# Reading the interface of a minibinder against a Campylobacter DUF4065 protein

The target is a DUF4065 domain protein from Campylobacter, possibly one domain of a longer chain. Its site combines helices and loops, with aromatic side chains among polar ones.

Target: MKALDVAAYIVNLCIEKGNPVSNLQLQKIMYFMHLYYLRNHKLKLITDLPFEAWKFGPVIEQVYYKYSIYVANPIINKEKLDASAEQEIKSLGLDQVIINLSNYHFYELVNYSHKKGGAWDKTYQNGLGNHQIISDNLIEETALS

Starting 88-residue binder: MLTEAQREELRRLAREAREFLEEARRSPDPRDLAREAEMNIFKIIDKFGKYGEPEEAAEVFQRYLNGPPGPDVEAYAEIVERIERILS

Computed backbone of the complex, before any changes:
Amino acid sequence: MKALDVAAYIVNLCIEKGNPVSNLQLQKIMYFMHLYYLRNHKLKLITDLPFEAWKFGPVIEQVYYKYSIYVANPIINKEKLDASAEQEIKSLGLDQVIINLSNYHFYELVNYSHKKGGAWDKTYQNGLGNHQIISDNLIEETALS
Amino acid sequence: MLTEAQREELRRLAREAREFLEEARRSPDPRDLAREAEMNIFKIIDKFGKYGEPEEAAEVFQRYLNGPPGPDVEAYAEIVERIERILS
């Protein structure tokens, strides 16, 4: 799936459920959905853009930039999403995973993404790896361990 | 507009963060204590947004982003000081 289509799907679903998410939550929800999909289906959910190690956890730069106008506030405007892309993402059966993750506070998701020895931690290296790509191998190790 | 109860809740979180940072200044390894303060800063950002203060949430988060990459005691102390002024 394309990162921007997955992001739009999450944003729209959370608005529809009355619990709109911030850009900060969105980045973590995408990361943990990606881990969930790897763990349970052995496939990459997001295939076109990498996660990077930022100071508040894993981030897809292009998605972050798109929603940066909201800063830390909930994303309250629905996104346009192509109907075929929406149906493809919906057919993955991840709505409950998204809803469950959206109920965590941003800072809880950040804390979980910072797990010592995890993919972010090994990449970020206390700031030395700031904005570096988190390798697919590290993400797979985190998902399967 | 923050209620008095919400304002006092945020003041408590800021006070706890300051206490962590003061202890961190006295520590040979301040990293864990600076992360405790960071957690409280994040809680304050989240609560500003939820309590209908989106401009304050945005300002505090922008100050966090503009700081150094790792946990930094003095950068976080400046953020807490700003939060305290917002809540005064």

The binder approaches with helix 2, helix 3 and the loop that follows. All structures and binding changes here are computed from modelled interfaces, not measured. Each variant is built on, and compared with, the best design so far, called the baseline.

## 1. R35Y

Following R35Y, the binder is predicted to bind more tightly. Arg35, in helix 2, only grazes target His114, Trp120 and Asn126. Tyr35 hydrogen-bonds to Asn126, and the backbone of binder Gly70 gains a hydrogen bond to target Tyr124. A rigid ring probably positions a polar group better than flexible arginine does. This becomes the baseline.

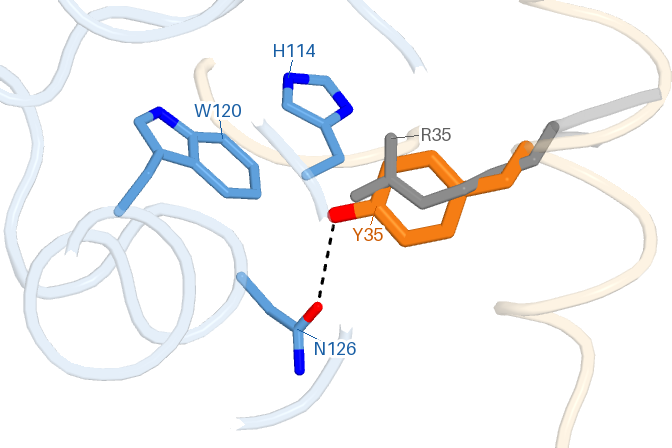
R35Y near His114, Trp120 and Asn126, with the old side chain gray, the new one orange and target residues blue. In every panel, a dashed line is a polar contact in that particular model; the text goes by what most predictions agree on, which may be fewer bonds.

## 2. F42L

Compared with the baseline, F42L produces equivalent predicted binding. Phe42, in helix 2, rests against target Phe106, Tyr107 and Val110. Leucine keeps Phe106 and Val110 but gives up Tyr107, while binder Asp46 loses Phe106. This hydrophobic patch apparently doesn't require an aromatic partner. The baseline keeps Phe42.

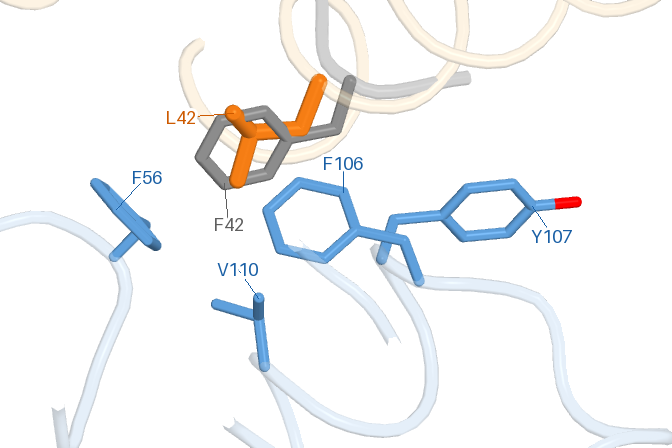
F42L beside target Phe106, Tyr107 and Val110.

## 3. Y35F, F42S, A58V

Next come Y35F, F42S and A58V, and predicted affinity drops sharply. The model finds no reliable placement for the binder. Phe35 lacks the hydroxyl for target Asn126, Ser42 is small and polar for a hydrophobic patch, and Val58 adds bulk where helix 3 meets target Val71. Any could contribute, and none is kept.

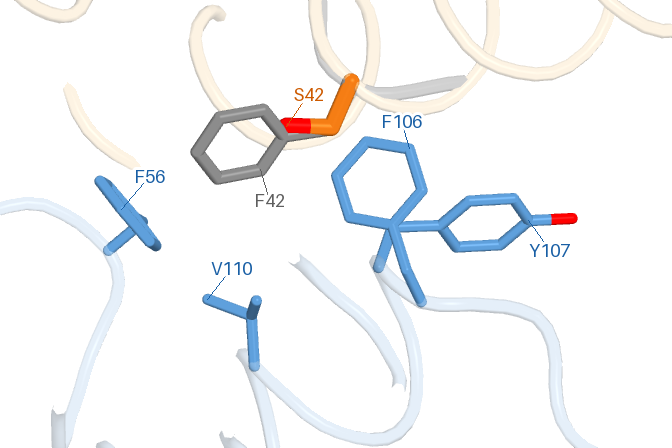
F42S, laid onto the baseline's pose, with target Phe106, Tyr107 and Val110.

## 4. K50W

With K50W introduced, predicted affinity holds steady. Lys50, in helix 2, hydrogen-bonds to target His105, whereas tryptophan finds no lasting partner. That bond seems dispensable, perhaps because water competes for it. Lys50 stays.

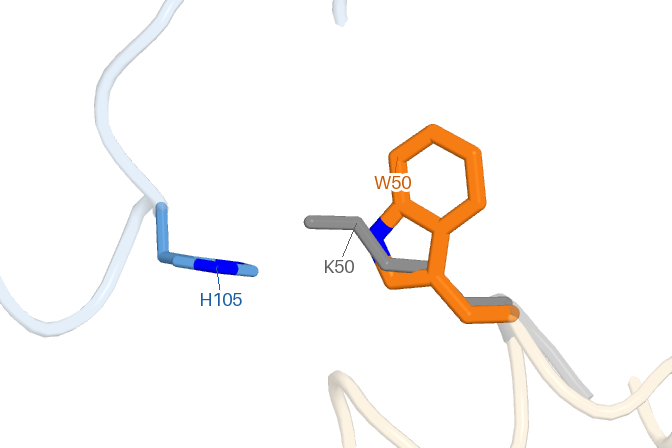
K50W near target His105.

## 5. L65F

Following L65F, the binder should bind about as tightly as the baseline. Leu65, in helix 3, touches target Phe56, and phenylalanine also reaches the target's Trp54 and Tyr64. The wider contact brings no evident gain, so leucine may already do enough. It stays.

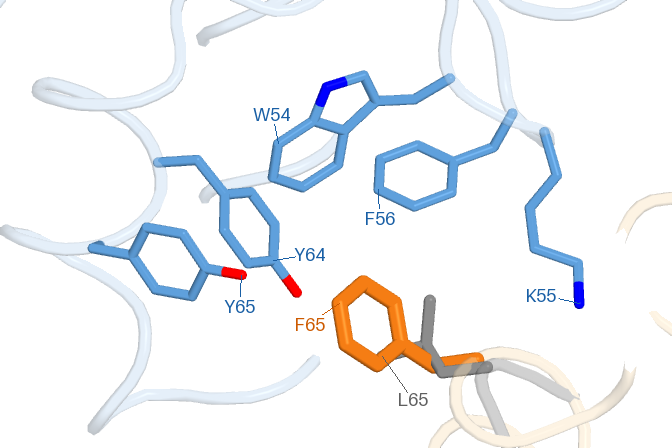
L65F among target Trp54, Phe56 and Tyr64.

## 6. F61M

F61M leaves computed binding essentially unchanged. Phe61, in helix 3, lies against target Leu24 and Phe56. Methionine keeps Leu24 and trades Phe56 for Val71, Ala72 and Phe106. A flexible hydrophobic chain seems able to occupy this space in its own way. The baseline is unchanged.

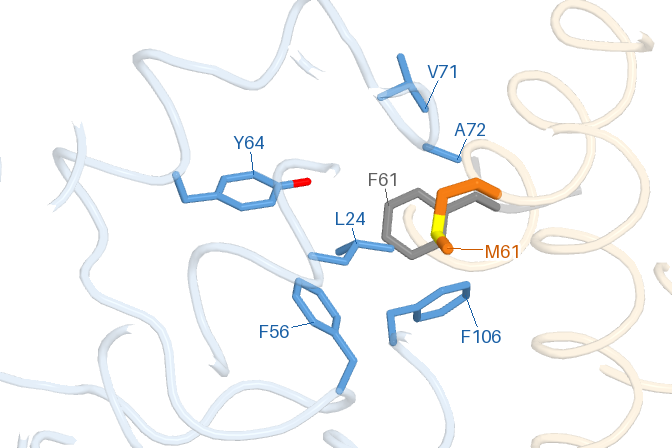
F61M with target Leu24, Phe56, Val71, Ala72 and Phe106.

## 7. F61R

Now F61R: predicted affinity is far worse, and no convincing complex forms in the model. Arginine brings a charge to where the ring met target Leu24 and Phe56. Since methionine is tolerated, the likely problem is burying that charge rather than losing aromaticity. Phe61 stays.

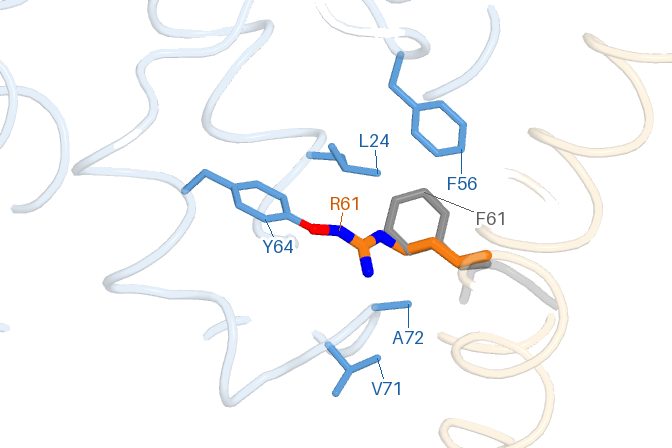
F61R near target Leu24 and Phe56.

## 8. F42V, A58T, Y76F

With F42V, A58T and Y76F introduced, predicted affinity falls steeply, leaving no dependable bound structure. Valine may be too short to reach target Phe106 and Val110, and threonine may crowd target Val71. Both branch close to the backbone, which helices tend to disfavor. Binder Tyr76, in helix 4, has no stable target contact to lose. The effects can't be separated, and all are dropped.

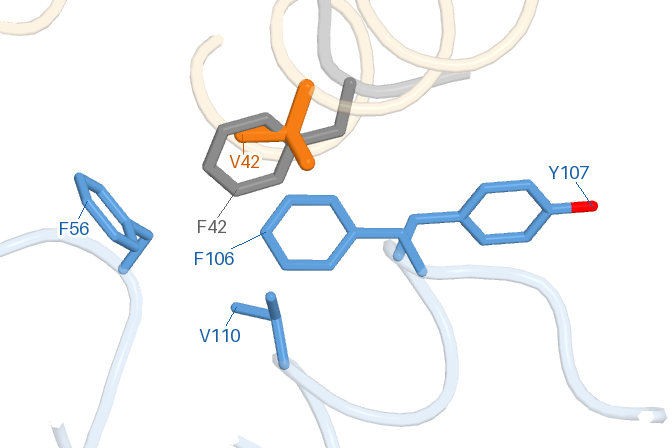
F42V beside target Phe106, Tyr107 and Val110.

## 9. R31K, F42L, I79T

Following R31K, F42L and I79T, the binder is expected to bind more tightly. Lys31, in helix 2, touches target Asn126 as arginine did. Leu42 again keeps target Phe106 and Val110 without Tyr107. Position 79, in helix 4, has no steady target contact either way, and binder Tyr64 loses a hydrogen bond to the backbone of target Lys55.

These contacts don't explain the gain. F42L alone was neutral and the other swaps aren't isolated, so the credit goes to the combination. All three join R35Y in the new baseline.

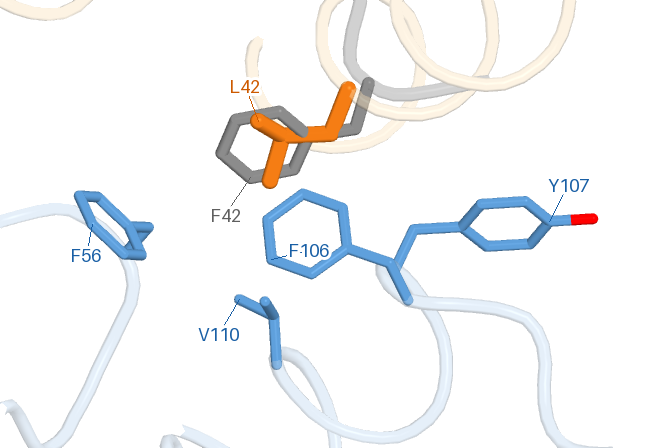
F42L with target Phe56, Phe106, Tyr107 and Val110.

## 10. E38L, M39L, P69E

Against this baseline, E38L, M39L and P69E produce far looser predicted binding, with no trustworthy docking arrangement. In helix 2, Glu38 only skims target Lys55 and His114, while Met39 lies against Tyr107 and Asn111, where branched leucine may fit poorly. Pro69 meets target Gly127 and Asn130, and glutamate could loosen its loop. The cause is unresolved, and none is kept.

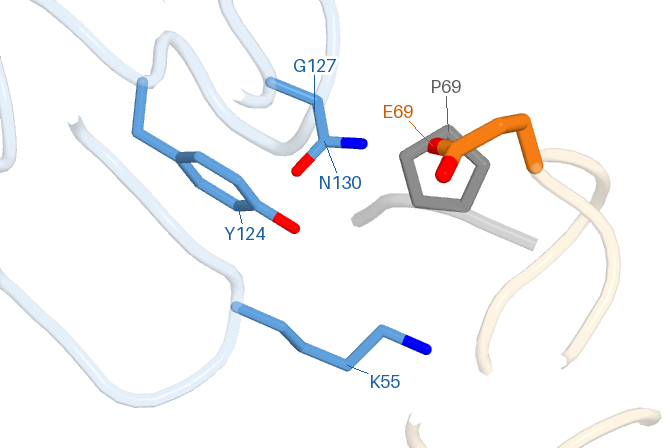
P69E, laid onto the baseline's pose, near target Tyr124, Gly127 and Asn130.

## 11. E38Q, R63F, L65F

For E38Q, R63F and L65F, predicted affinity is maintained. Gln38 stays as marginal as glutamate, position 63 in helix 3 still has no lasting partner, and Phe65 adds target Trp54 to Phe56. Binder Tyr35 and Phe61 gain target Trp120 and Ala72, respectively, while binder Tyr64 and Pro69 lose Phe56 and Gly127. Gains and losses may cancel. The baseline stands.

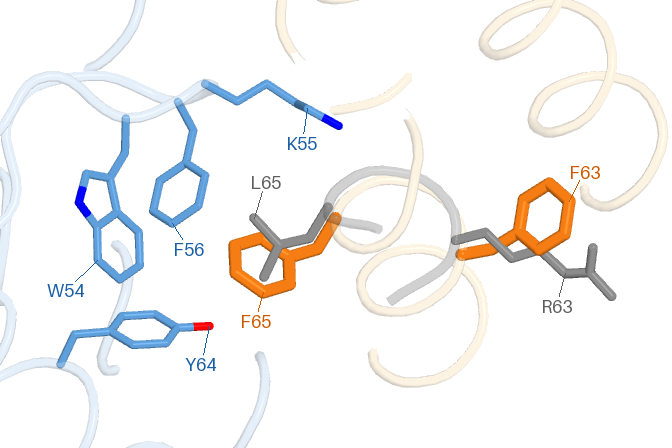
L65F and R63F with target Trp54, Lys55, Phe56 and Tyr64.

## 12. L42K

With L42K introduced, computed affinity plunges, and the model cannot settle on a binding mode. Leucine covers target Phe106 and Val110, which offer lysine no countercharge. This single swap argues that position 42 needs to stay hydrophobic. Leu42 remains.

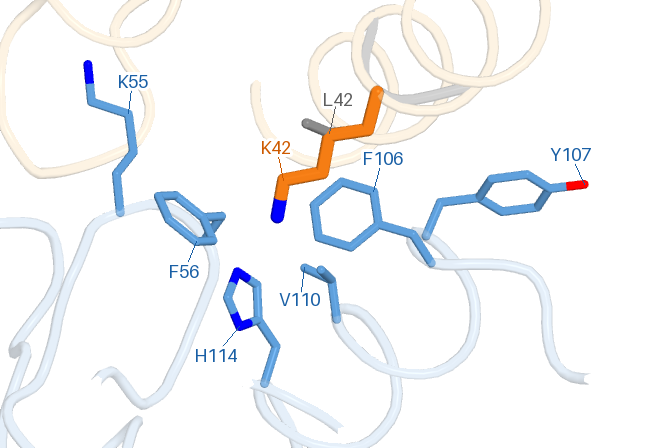
L42K, laid onto the baseline's pose, by target Phe106, Tyr107 and Val110.

## 13. K31E, Y35K, K43I

Following K31E, Y35K and K43I, the binder is predicted to bind less tightly. Glu31 gains a hydrogen bond to target Asn126, but Lys35 merely brushes that residue, losing tyrosine's hydrogen bond and its contact with His114. Ile43, in helix 2, keeps lysine's contact with target Tyr107.

Binder Asp32 also loses its salt bridge to target Lys116, and Leu42 loses target Val110. Removing Tyr35 is a plausible cause given variant 1, though it isn't isolated here. All are dropped.

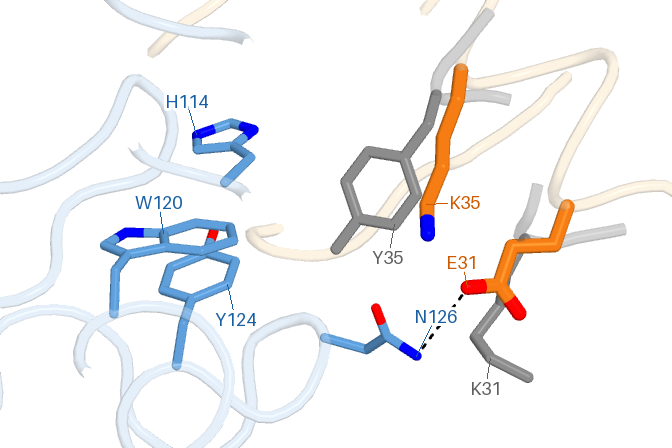
Y35K and K31E near target His114, Trp120 and Asn126.

## 14. Q62V

Compared with the baseline, Q62V gives looser predicted binding. Both side chains, in helix 3, only graze target Val71, and binder Phe61 even gains target Ala72. The contacts don't account for the loss, though valine's low helix propensity might. Gln62 stays.

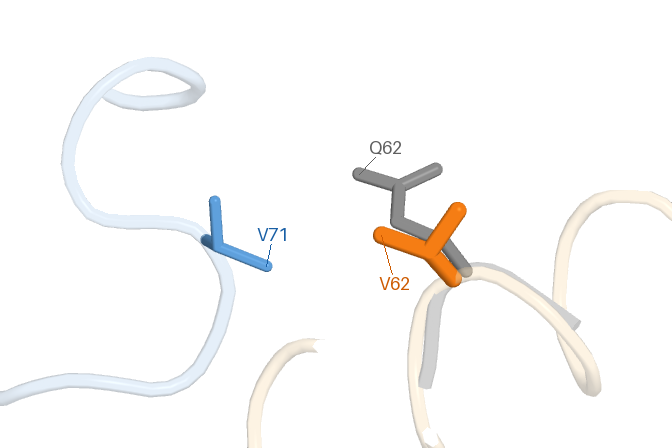
Q62V near target Val71.

## 15. M39I, P54T, F61R

Next are M39I, P54T and F61R, and predicted affinity is much worse. Ile39 keeps target Asn111 but loses Tyr107. Thr54, in helix 3, loses proline's faint touch on target Asn73. Arg61 meets target Val71 instead of Leu24 and Phe56, while binder Ala58 loses Val71 and binder Tyr64 loses Phe56. F61R was very damaging alone, so it is the leading suspect. Nothing carries forward.

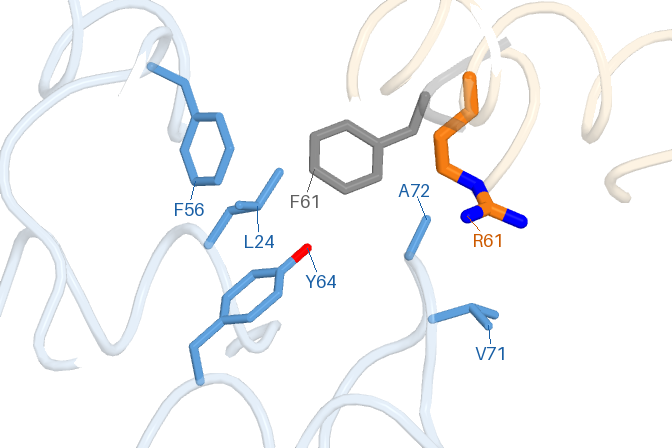
F61R among target Leu24, Phe56 and Val71.

## 16. K31S, K50T, Q62Y

With K31S, K50T and Q62Y introduced, expected affinity stays about level. The shorter Ser31 scarcely reaches target Asn126, and Thr50 loses the hydrogen bond to target His105. Tyr62 makes fuller contact with target Val71 than glutamine does. Binder Tyr35 also gains target Trp120, and binder Glu38 hydrogen-bonds to target His114. These changes may offset each other, and the baseline is retained.

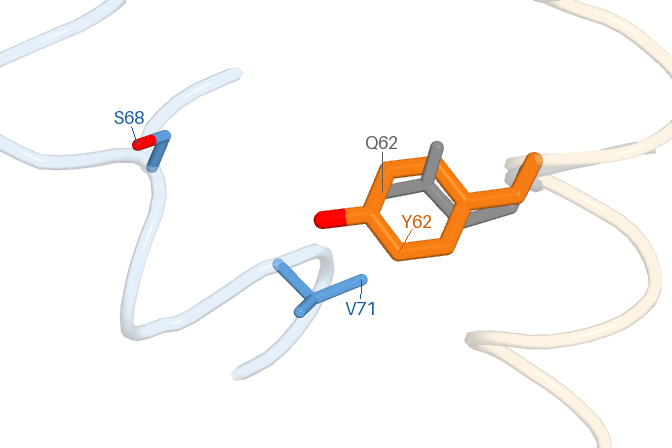
Q62Y beside target Ser68 and Val71.

## 17. L42Q, P54H, P68V

Following L42Q, P54H and P68V, the binder is predicted to bind far less tightly, with no credible complex. Gln42 puts a polar amide where leucine met target Phe106 and Val110, echoing L42K. His54 replaces a marginal contact with target Asn73. Val68 removes a loop proline whose backbone hydrogen-bonds to target Lys55. Blame can't be assigned to one swap, and none is kept.

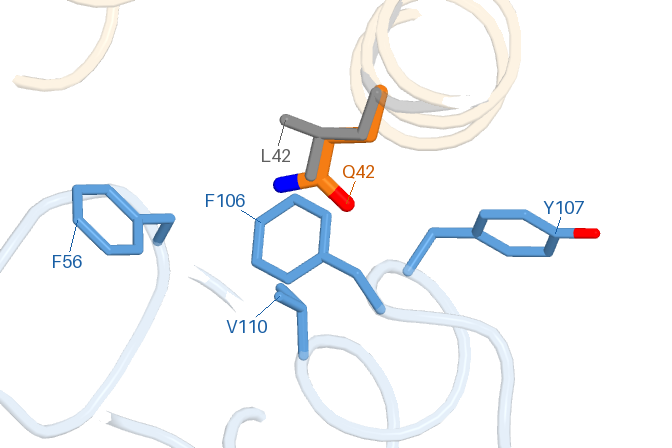
L42Q, laid onto the baseline's pose, with target Phe106, Tyr107 and Val110.

## What this target wants

The best design is variant 9, carrying R31K, R35Y, F42L and I79T. Its predicted binding is far better than the starting binder's, and its interface is modelled with confidence.

Final binder: MLTEAQREELRRLAREAREFLEEARRSPDPKDLAYEAEMNILKIIDKFGKYGEPEEAAEVFQRYLNGPPGPDVEAYAETVERIERILS

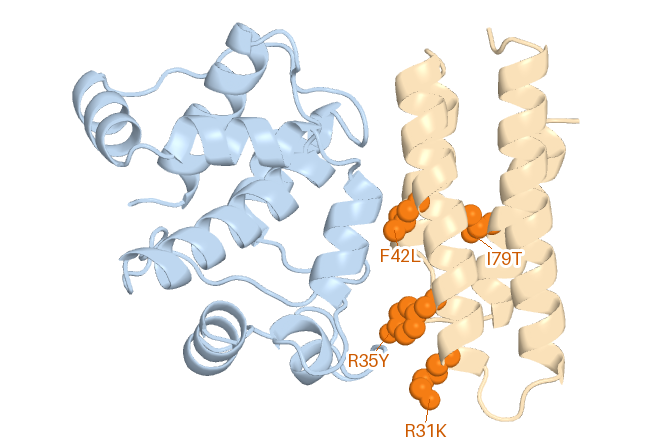
The final complex, with the target pale blue, the binder pale orange and side chains that differ from the start as orange spheres.

The predictions favor sizeable hydrophobic side chains at two binder positions: leucine or phenylalanine at 42, against target Phe106 and Val110, and phenylalanine or methionine at 61, beside target Leu24. They also favor tyrosine at 35, which lies against target His114 and hydrogen-bonds to Asn126.

Around these, binder Met39 meets target Tyr107 and Asn111, Ala58 meets Val71, and Asp32 pairs with Lys116. Binder Tyr64 and the loop from Gly67 to Gly70 make backbone hydrogen bonds to target Lys55 and Tyr124. Keeping these is the cautious choice, since Met39, Ala58 and the loop were only changed in combinations, all of which fared badly.

Position 50 is permissive, and 65 accepts leucine or phenylalanine, but extra contacts alone don't ensure a predicted gain. The predictions argue most strongly against positive charge at 42 or 61, also against valine at 62, and more tentatively against short or polar side chains at 42.